User: The target is a GIY-YIG nuclease family protein from Undibacterium.

Target sequence: MDRLRKSQLKFAYKMALPPHGLYVIRNLATGACYVDISTNTTSMLNRHRFELVRGNHRCKAMQQDWKQYGDAGFVMEVLQPLEERAEPDFDYAAALAEMLKQWRENNPALVEKLYNS

Starting nanobody, numbered sequentially along the chain: QVQLQESGGGLVQAGGSLRLSCAASGSITSKSSYTWYRQAPGKQREWVATMTVAGRLLYASSVEGRFTLSRDNAKNTVYLQMNSLKPEDTAVYYCNLWNVYNEYWGQGTQVTVSS

Computed backbone of the complex, before any changes:
Amino acid sequence: MDRLRKSQLKFAYKMALPPHGLYVIRNLATGACYVDISTNTTSMLNRHRFELVRGNHRCKAMQQDWKQYGDAGFVMEVLQPLEERAEPDFDYAAALAEMLKQWRENNPALVEKLYNS
Amino acid sequence: QVQLQESGGGLVQAGGSLRLSCAASGSITSKSSYTWYRQAPGKQREWVATMTVAGRLLYASSVEGRFTLSRDNAKNTVYLQMNSLKPEDTAVYYCNLWNVYNEYWGQGTQVTVSS
């Protein structure tokens, strides 16, 4: 499969995924996490990685750990996608906020060691 | 609740093999991430290998090519096949399970590699 066709298939696959959801950046060495919601999780994770690589991420604790453990020490992934809705004015922001609230209530030990508490 | 039980540790000569098992019981979801850590006496706990929520297999550079993760979904068990073992692999190995809702730890299993 040539590069252009592979790139086109990868783009089509990404366009089929729900953009909204709950995502994580997890430090495998320490177990510390950065957990948040986004209306475009792929784009948000790319932005986090870009900022960490450049050394200017707003979360200083996570930036410091990135410097010590490197890219290989972290995993970035979607934890829970939010399904697309047919309703024209569905409140995705409210649904995402509820999703994050539920995650925090279910994970009190992880909340205590979040980068973004 | 989820409970994790590690097994398969023991004493083995350098160059030998062991297979560690992490059996999960309770309310297991298909969206679980399994991680192996190890800790040698007097050292910090070290990441060894992870099966991510998406199913990607990741390994620390010190074990890549020698250790292999696998899973038996029918038994809710993750395996760490450890080949070409070295004395430096001696440690207590811990299984960690993380799902969308919770994090769980096993009790650990001792692996000792003699020269």

Advisor: All structures and binding outcomes here are computed predictions, with nothing measured in an assay.

User: The first trial is Y101T, in CDR3. Is the binder predicted to attach better?

Advisor: No, about as before. The binder has no reliable pose with either aromatic Tyr101 or the smaller threonine, so there are no contacts to compare. The starting design remains the template.

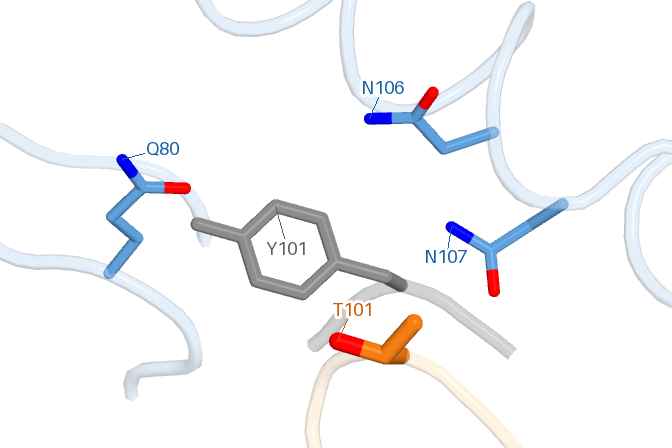
Y101T with target Gln80, Asn106 and Asn107, showing the old side chain in gray, the new in orange and target residues in blue. The close-ups each come from a single predicted structure, whose polar contacts are dashed; the text goes by what most predictions agree on, which may be fewer bonds.

User: Is T50W, in CDR2, beneficial, detrimental or neutral?

Advisor: Detrimental, by prediction. Tryptophan may be too bulky to replace Thr50, though neither version docks convincingly enough to tell. Thr50 stays.

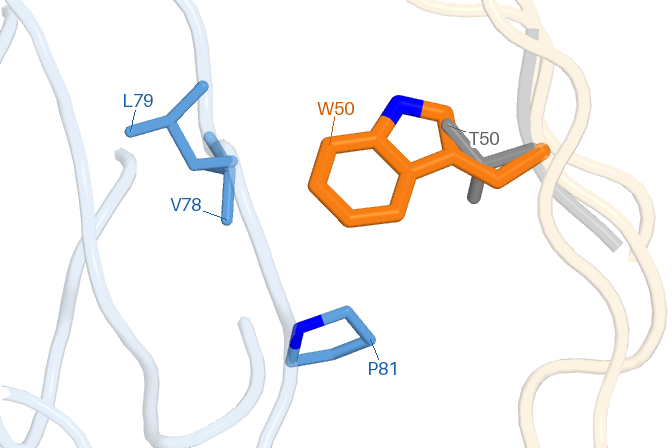
T50W with target Val78, Leu79 and Pro81, the old binder overlaid on the new pose.

User: Should I prioritize N96T, in CDR3?

Advisor: No, predicted binding falls. Asn96 trades its amide for a branched side chain with a hydroxyl, but both poses are uncertain and the cause is unclear. The mutation is dropped.

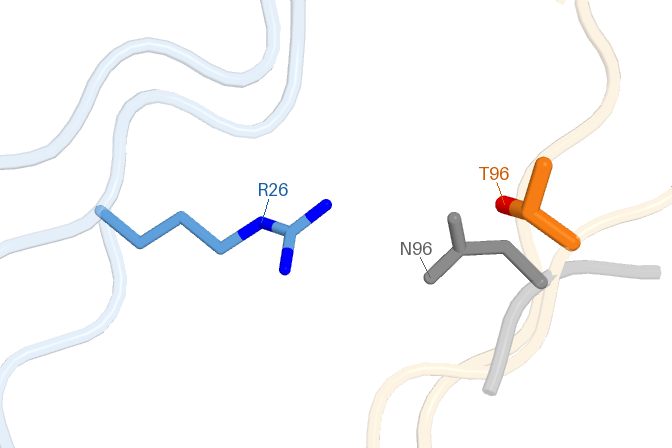
N96T with target Arg26.

User: Up, down or flat: what does V100P, in CDR3, do to predicted binding?

Advisor: Flat. Proline restricts the backbone and removes its NH, yet the binder's placement is unresolved either way. The template keeps Val100.

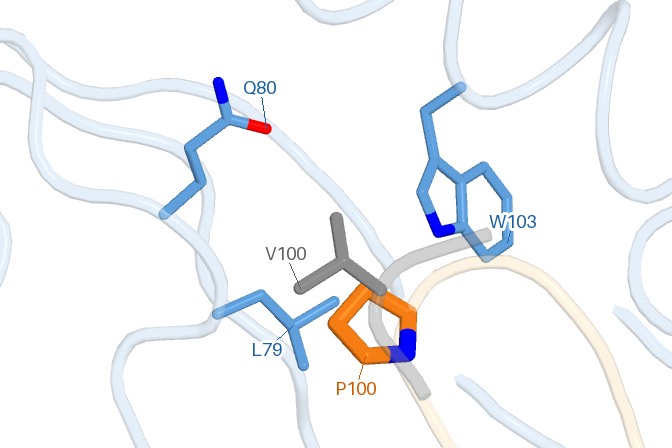
V100P with target Leu79, Gln80 and Trp103.

User: Is attachment expected to improve with E103F, also in CDR3?

Advisor: No, it is expected to weaken. An aromatic ring replaces the negative charge of the binder's Glu103, but no dependable pose shows why that matters. The glutamate stays.

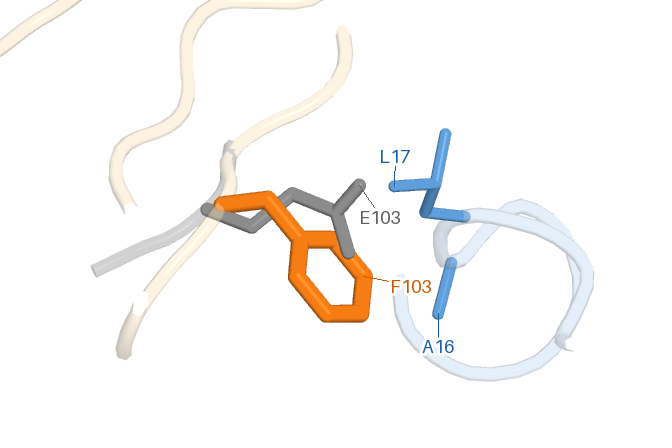
E103F with target Ala16 and Leu17, the old binder overlaid on the new pose.

User: Which label fits T50Q?

Advisor: Detrimental in the prediction, again without a settled pose. Glutamine and tryptophan differ chemically but are both larger than Thr50, which suggests limited room. The template is unchanged.

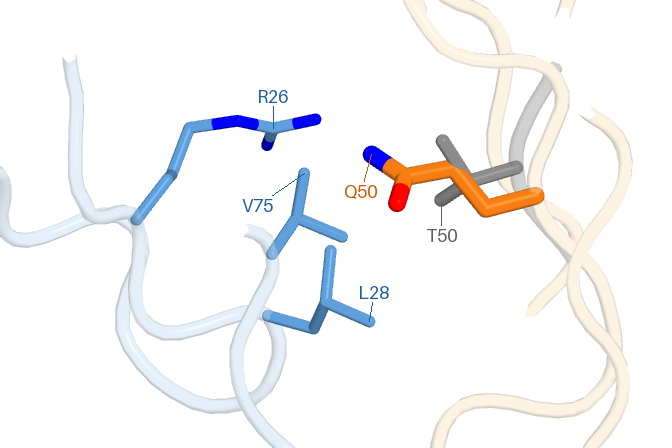
T50Q with target Arg26, Leu28 and Val75.

User: Does W98D, in CDR3, deserve priority?

Advisor: No, modelled binding drops. Replacing Trp98 with a small, charged aspartate may remove useful hydrophobic surface, although neither version gives trustworthy contacts. Trp98 is retained.

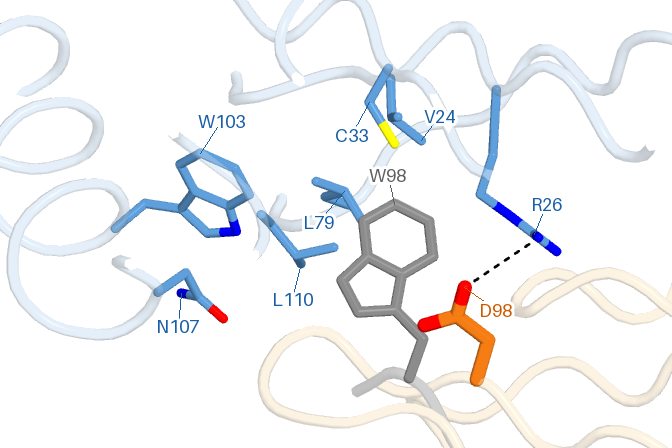
W98D with target Val24, Arg26, Leu79, Trp103 and Leu110.

User: Which way does T52E, in CDR2, move the prediction?

Advisor: Down. Glutamate is longer than Thr52 and negatively charged, and with both poses uncertain, size and charge cannot be separated. The starting design is still the template.

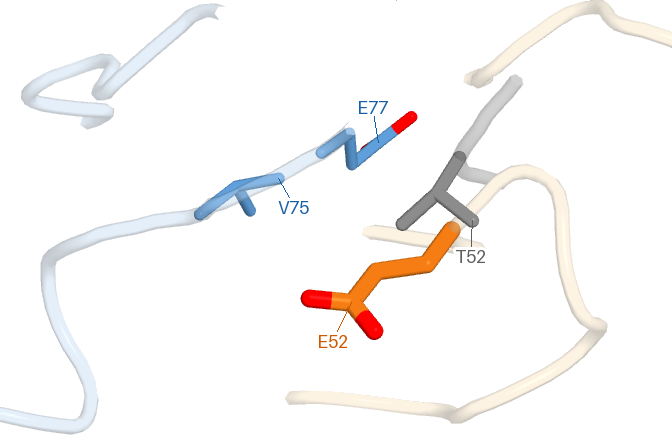
T52E with target Val75 and Glu77.

User: With L58K, in CDR2, is the binder predicted to attach better?

Advisor: Yes, it is. The Leu58 design has no reliable pose, whereas Lys58 rests against target Leu28 and Ala72 and hydrogen-bonds to the backbone of target Ala72 and Phe74. Lysine offers a hydrocarbon stem for packing and an amine that can reach backbone carbonyls. Leucine lacks that polar tip, which plausibly helps fix the binder in place. L58K enters the template.

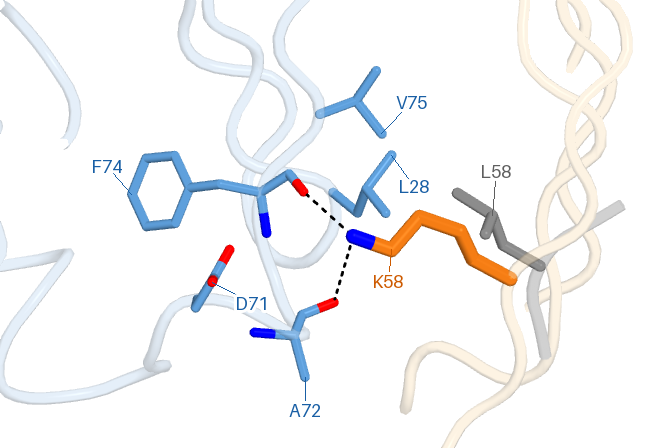
L58K with target Leu28, Asp71, Ala72, Phe74 and Val75.

User: How would you label V53L, in CDR2?

Advisor: Beneficial, as computed. Val53 packs against target Glu77 and hydrogen-bonds to it through the binder's backbone. Leu53 keeps both interactions and also reaches Leu79, on the same target strand. The added hydrophobic contact seems to outweigh a lost salt bridge between binder Glu103 and target Lys113. V53L is carried forward.

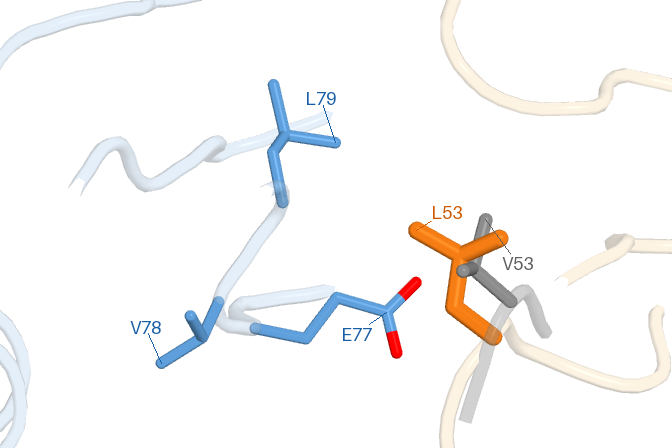
V53L with target Glu77, Val78 and Leu79.

User: Should T52F be a priority?

Advisor: No, predicted binding falls sharply. In the current template, Thr52 lies against target Val75, but with Phe52 the binder no longer has a credible pose. Glutamate also does worse here, so crowding is a likely explanation: even a hydrophobic neighbor cannot help a ring that does not fit. The template keeps Thr52.

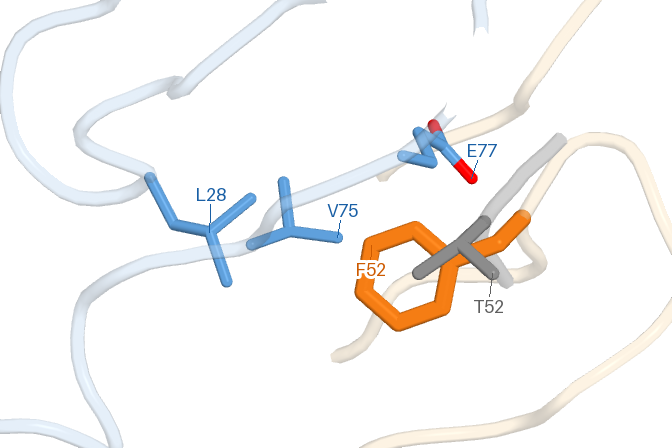
T52F with target Leu28, Val75 and Glu77.

User: Is the prediction up, down or flat for K31T, in CDR1?

Advisor: Flat. Lys31 hydrogen-bonds to the backbone of target Val78 and Leu79, while the shorter Thr31 makes no lasting contact. Binder Val100 also loses its packing against target Leu79. These losses do not explain the level outcome, and may simply contribute little. Lys31 stays.

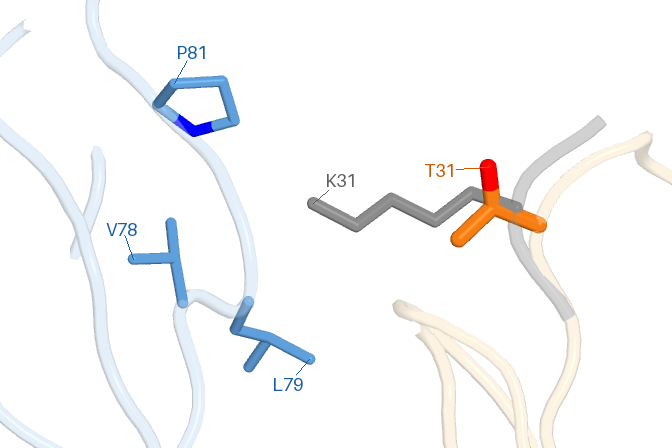
K31T with target Val78, Leu79 and Pro81.

User: Is the binder expected to attach better with T52S?

Advisor: Yes, much better. Ser52 keeps threonine's contact with target Val75 and adds a hydrogen bond to target Glu77. Losing a methyl group may let the hydroxyl approach the carboxylate, consistent with the larger glutamate and phenylalanine faring poorly. Elsewhere, binder Lys58 gains a salt bridge with target Asp71, while binder Arg56 comes near target Arg49, a potentially repulsive pairing that seems tolerated. T52S joins the template.

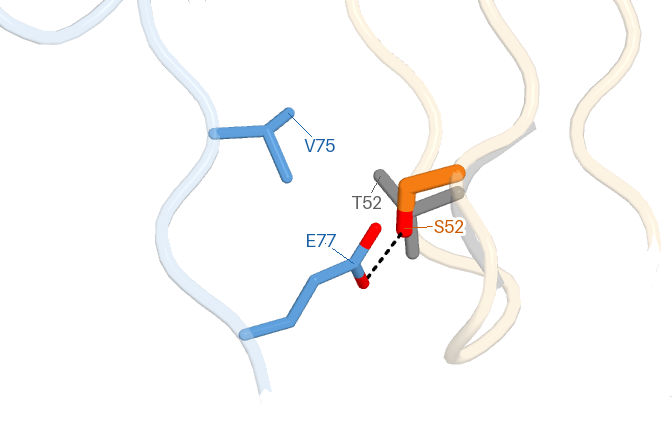
T52S with target Val75 and Glu77.

User: On this template, is K31T beneficial, detrimental or neutral?

Advisor: Neutral, by prediction. Lys31 again gives up its hydrogen bonds to the backbone of target Val78 and Leu79, and threonine supplies no stable replacement. The same result on two templates suggests these bonds are dispensable, perhaps because a flexible lysine is about as well satisfied by water. The template is unchanged.

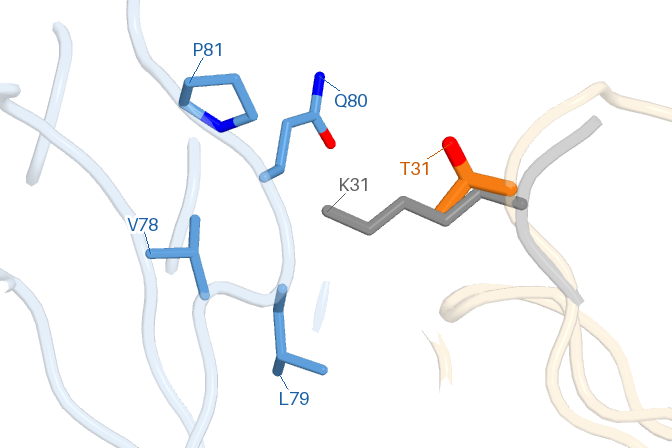
K31T with target Val78, Leu79, Gln80 and Pro81.

User: Should I prioritize N102G, in CDR3?

Advisor: Yes, predicted binding rises. Asn102 has no persistent target contact and Gly102 only grazes target Asn107, so the gain is probably indirect. Glycine allows backbone shapes that may let the loop settle differently. Binder Trp98 now packs against target Val24, binder Val100 meets target Gln80, and framework Tyr37 hydrogen-bonds to the backbone of target Leu28.

There are losses too: binder Lys58's salt bridge with target Asp71, and the hydrogen bonds from binder Lys31 to the target Val78 backbone and from binder Trp98 to target Asn107. N102G becomes part of the template.

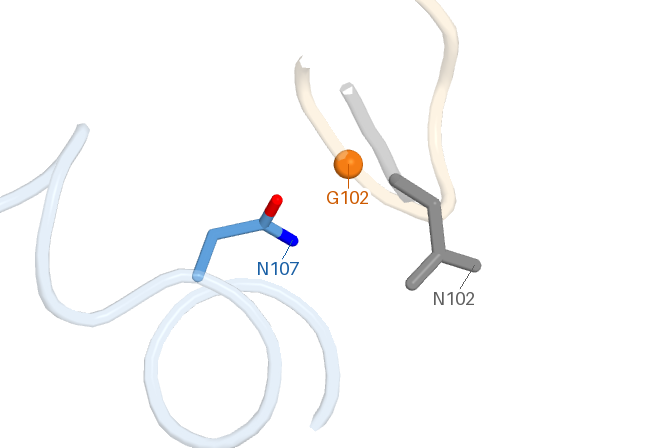
N102G with target Asn107.

User: Does A54S, in CDR2, send predicted binding up, down or leave it flat?

Advisor: It leaves it flat. The backbone of Ala54 already hydrogen-bonds to target Glu77, and Ser54 keeps that bond while adding one through its hydroxyl. The new bond may only repay the cost of shedding water, since the glutamate already has several partners. Ala54 stays.

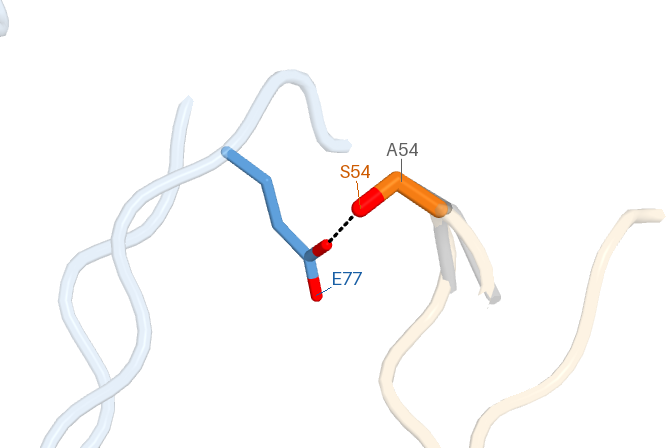
A54S with target Glu77.

User: Which design comes out best, and what does this target want from a binder?

Advisor: The best design carries T52S, V53L, L58K and N102G. It has a confident modelled interface and is predicted to bind far better than the start.

Its sequence: QVQLQESGGGLVQAGGSLRLSCAASGSITSKSSYTWYRQAPGKQREWVATMSLAGRLKYASSVEGRFTLSRDNAKNTVYLQMNSLKPEDTAVYYCNLWNVYGEYWGQGTQVTVSS

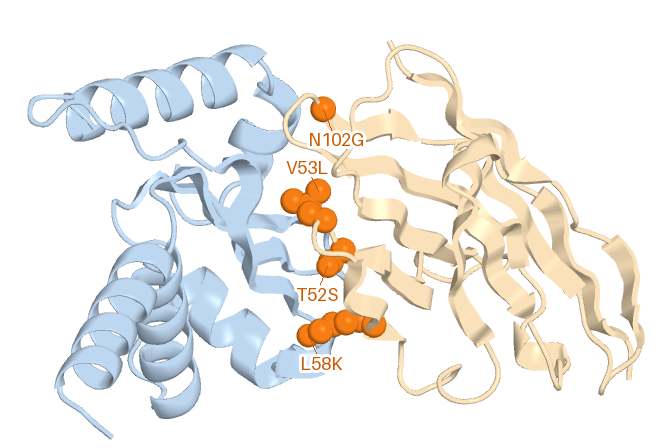
The whole final complex, with the target in pale blue, the binder in pale orange and side chains that differ from the start as orange spheres.

In CDR2, the predictions favor a small hydroxyl side chain at position 52, beside target Val75 and Glu77, and a leucine at 53 that reaches target Leu79. The binder's backbone at 53 and 54 also bonds to that glutamate. Position 58 suits a long side chain with a donor tip: lysine finally packs against target Leu28 and Val75 and bonds to the backbone of target Asp71 and Phe74.

In CDR3, they favor a large aromatic at 98, where tryptophan covers target Val24, Arg26, Leu79 and Leu110, and glycine at 102. Binder Val100 lies against target Leu79 and Gln80, with backbone bonds to target Trp103 and Asn107. Binder Tyr37, Trp47 and Thr50 gather around target Leu28, and binder Ser33 bonds to target Arg26, though Tyr37, Trp47 and Ser33 are never varied.

The predictions argue against enlarging positions 50 or 52 and, with less structural support, against N96T, W98D and E103F. They show little preference among the residues tried at 31, 54, 100 and 101, so an extra hydrogen bond alone is no reason to expect tighter binding.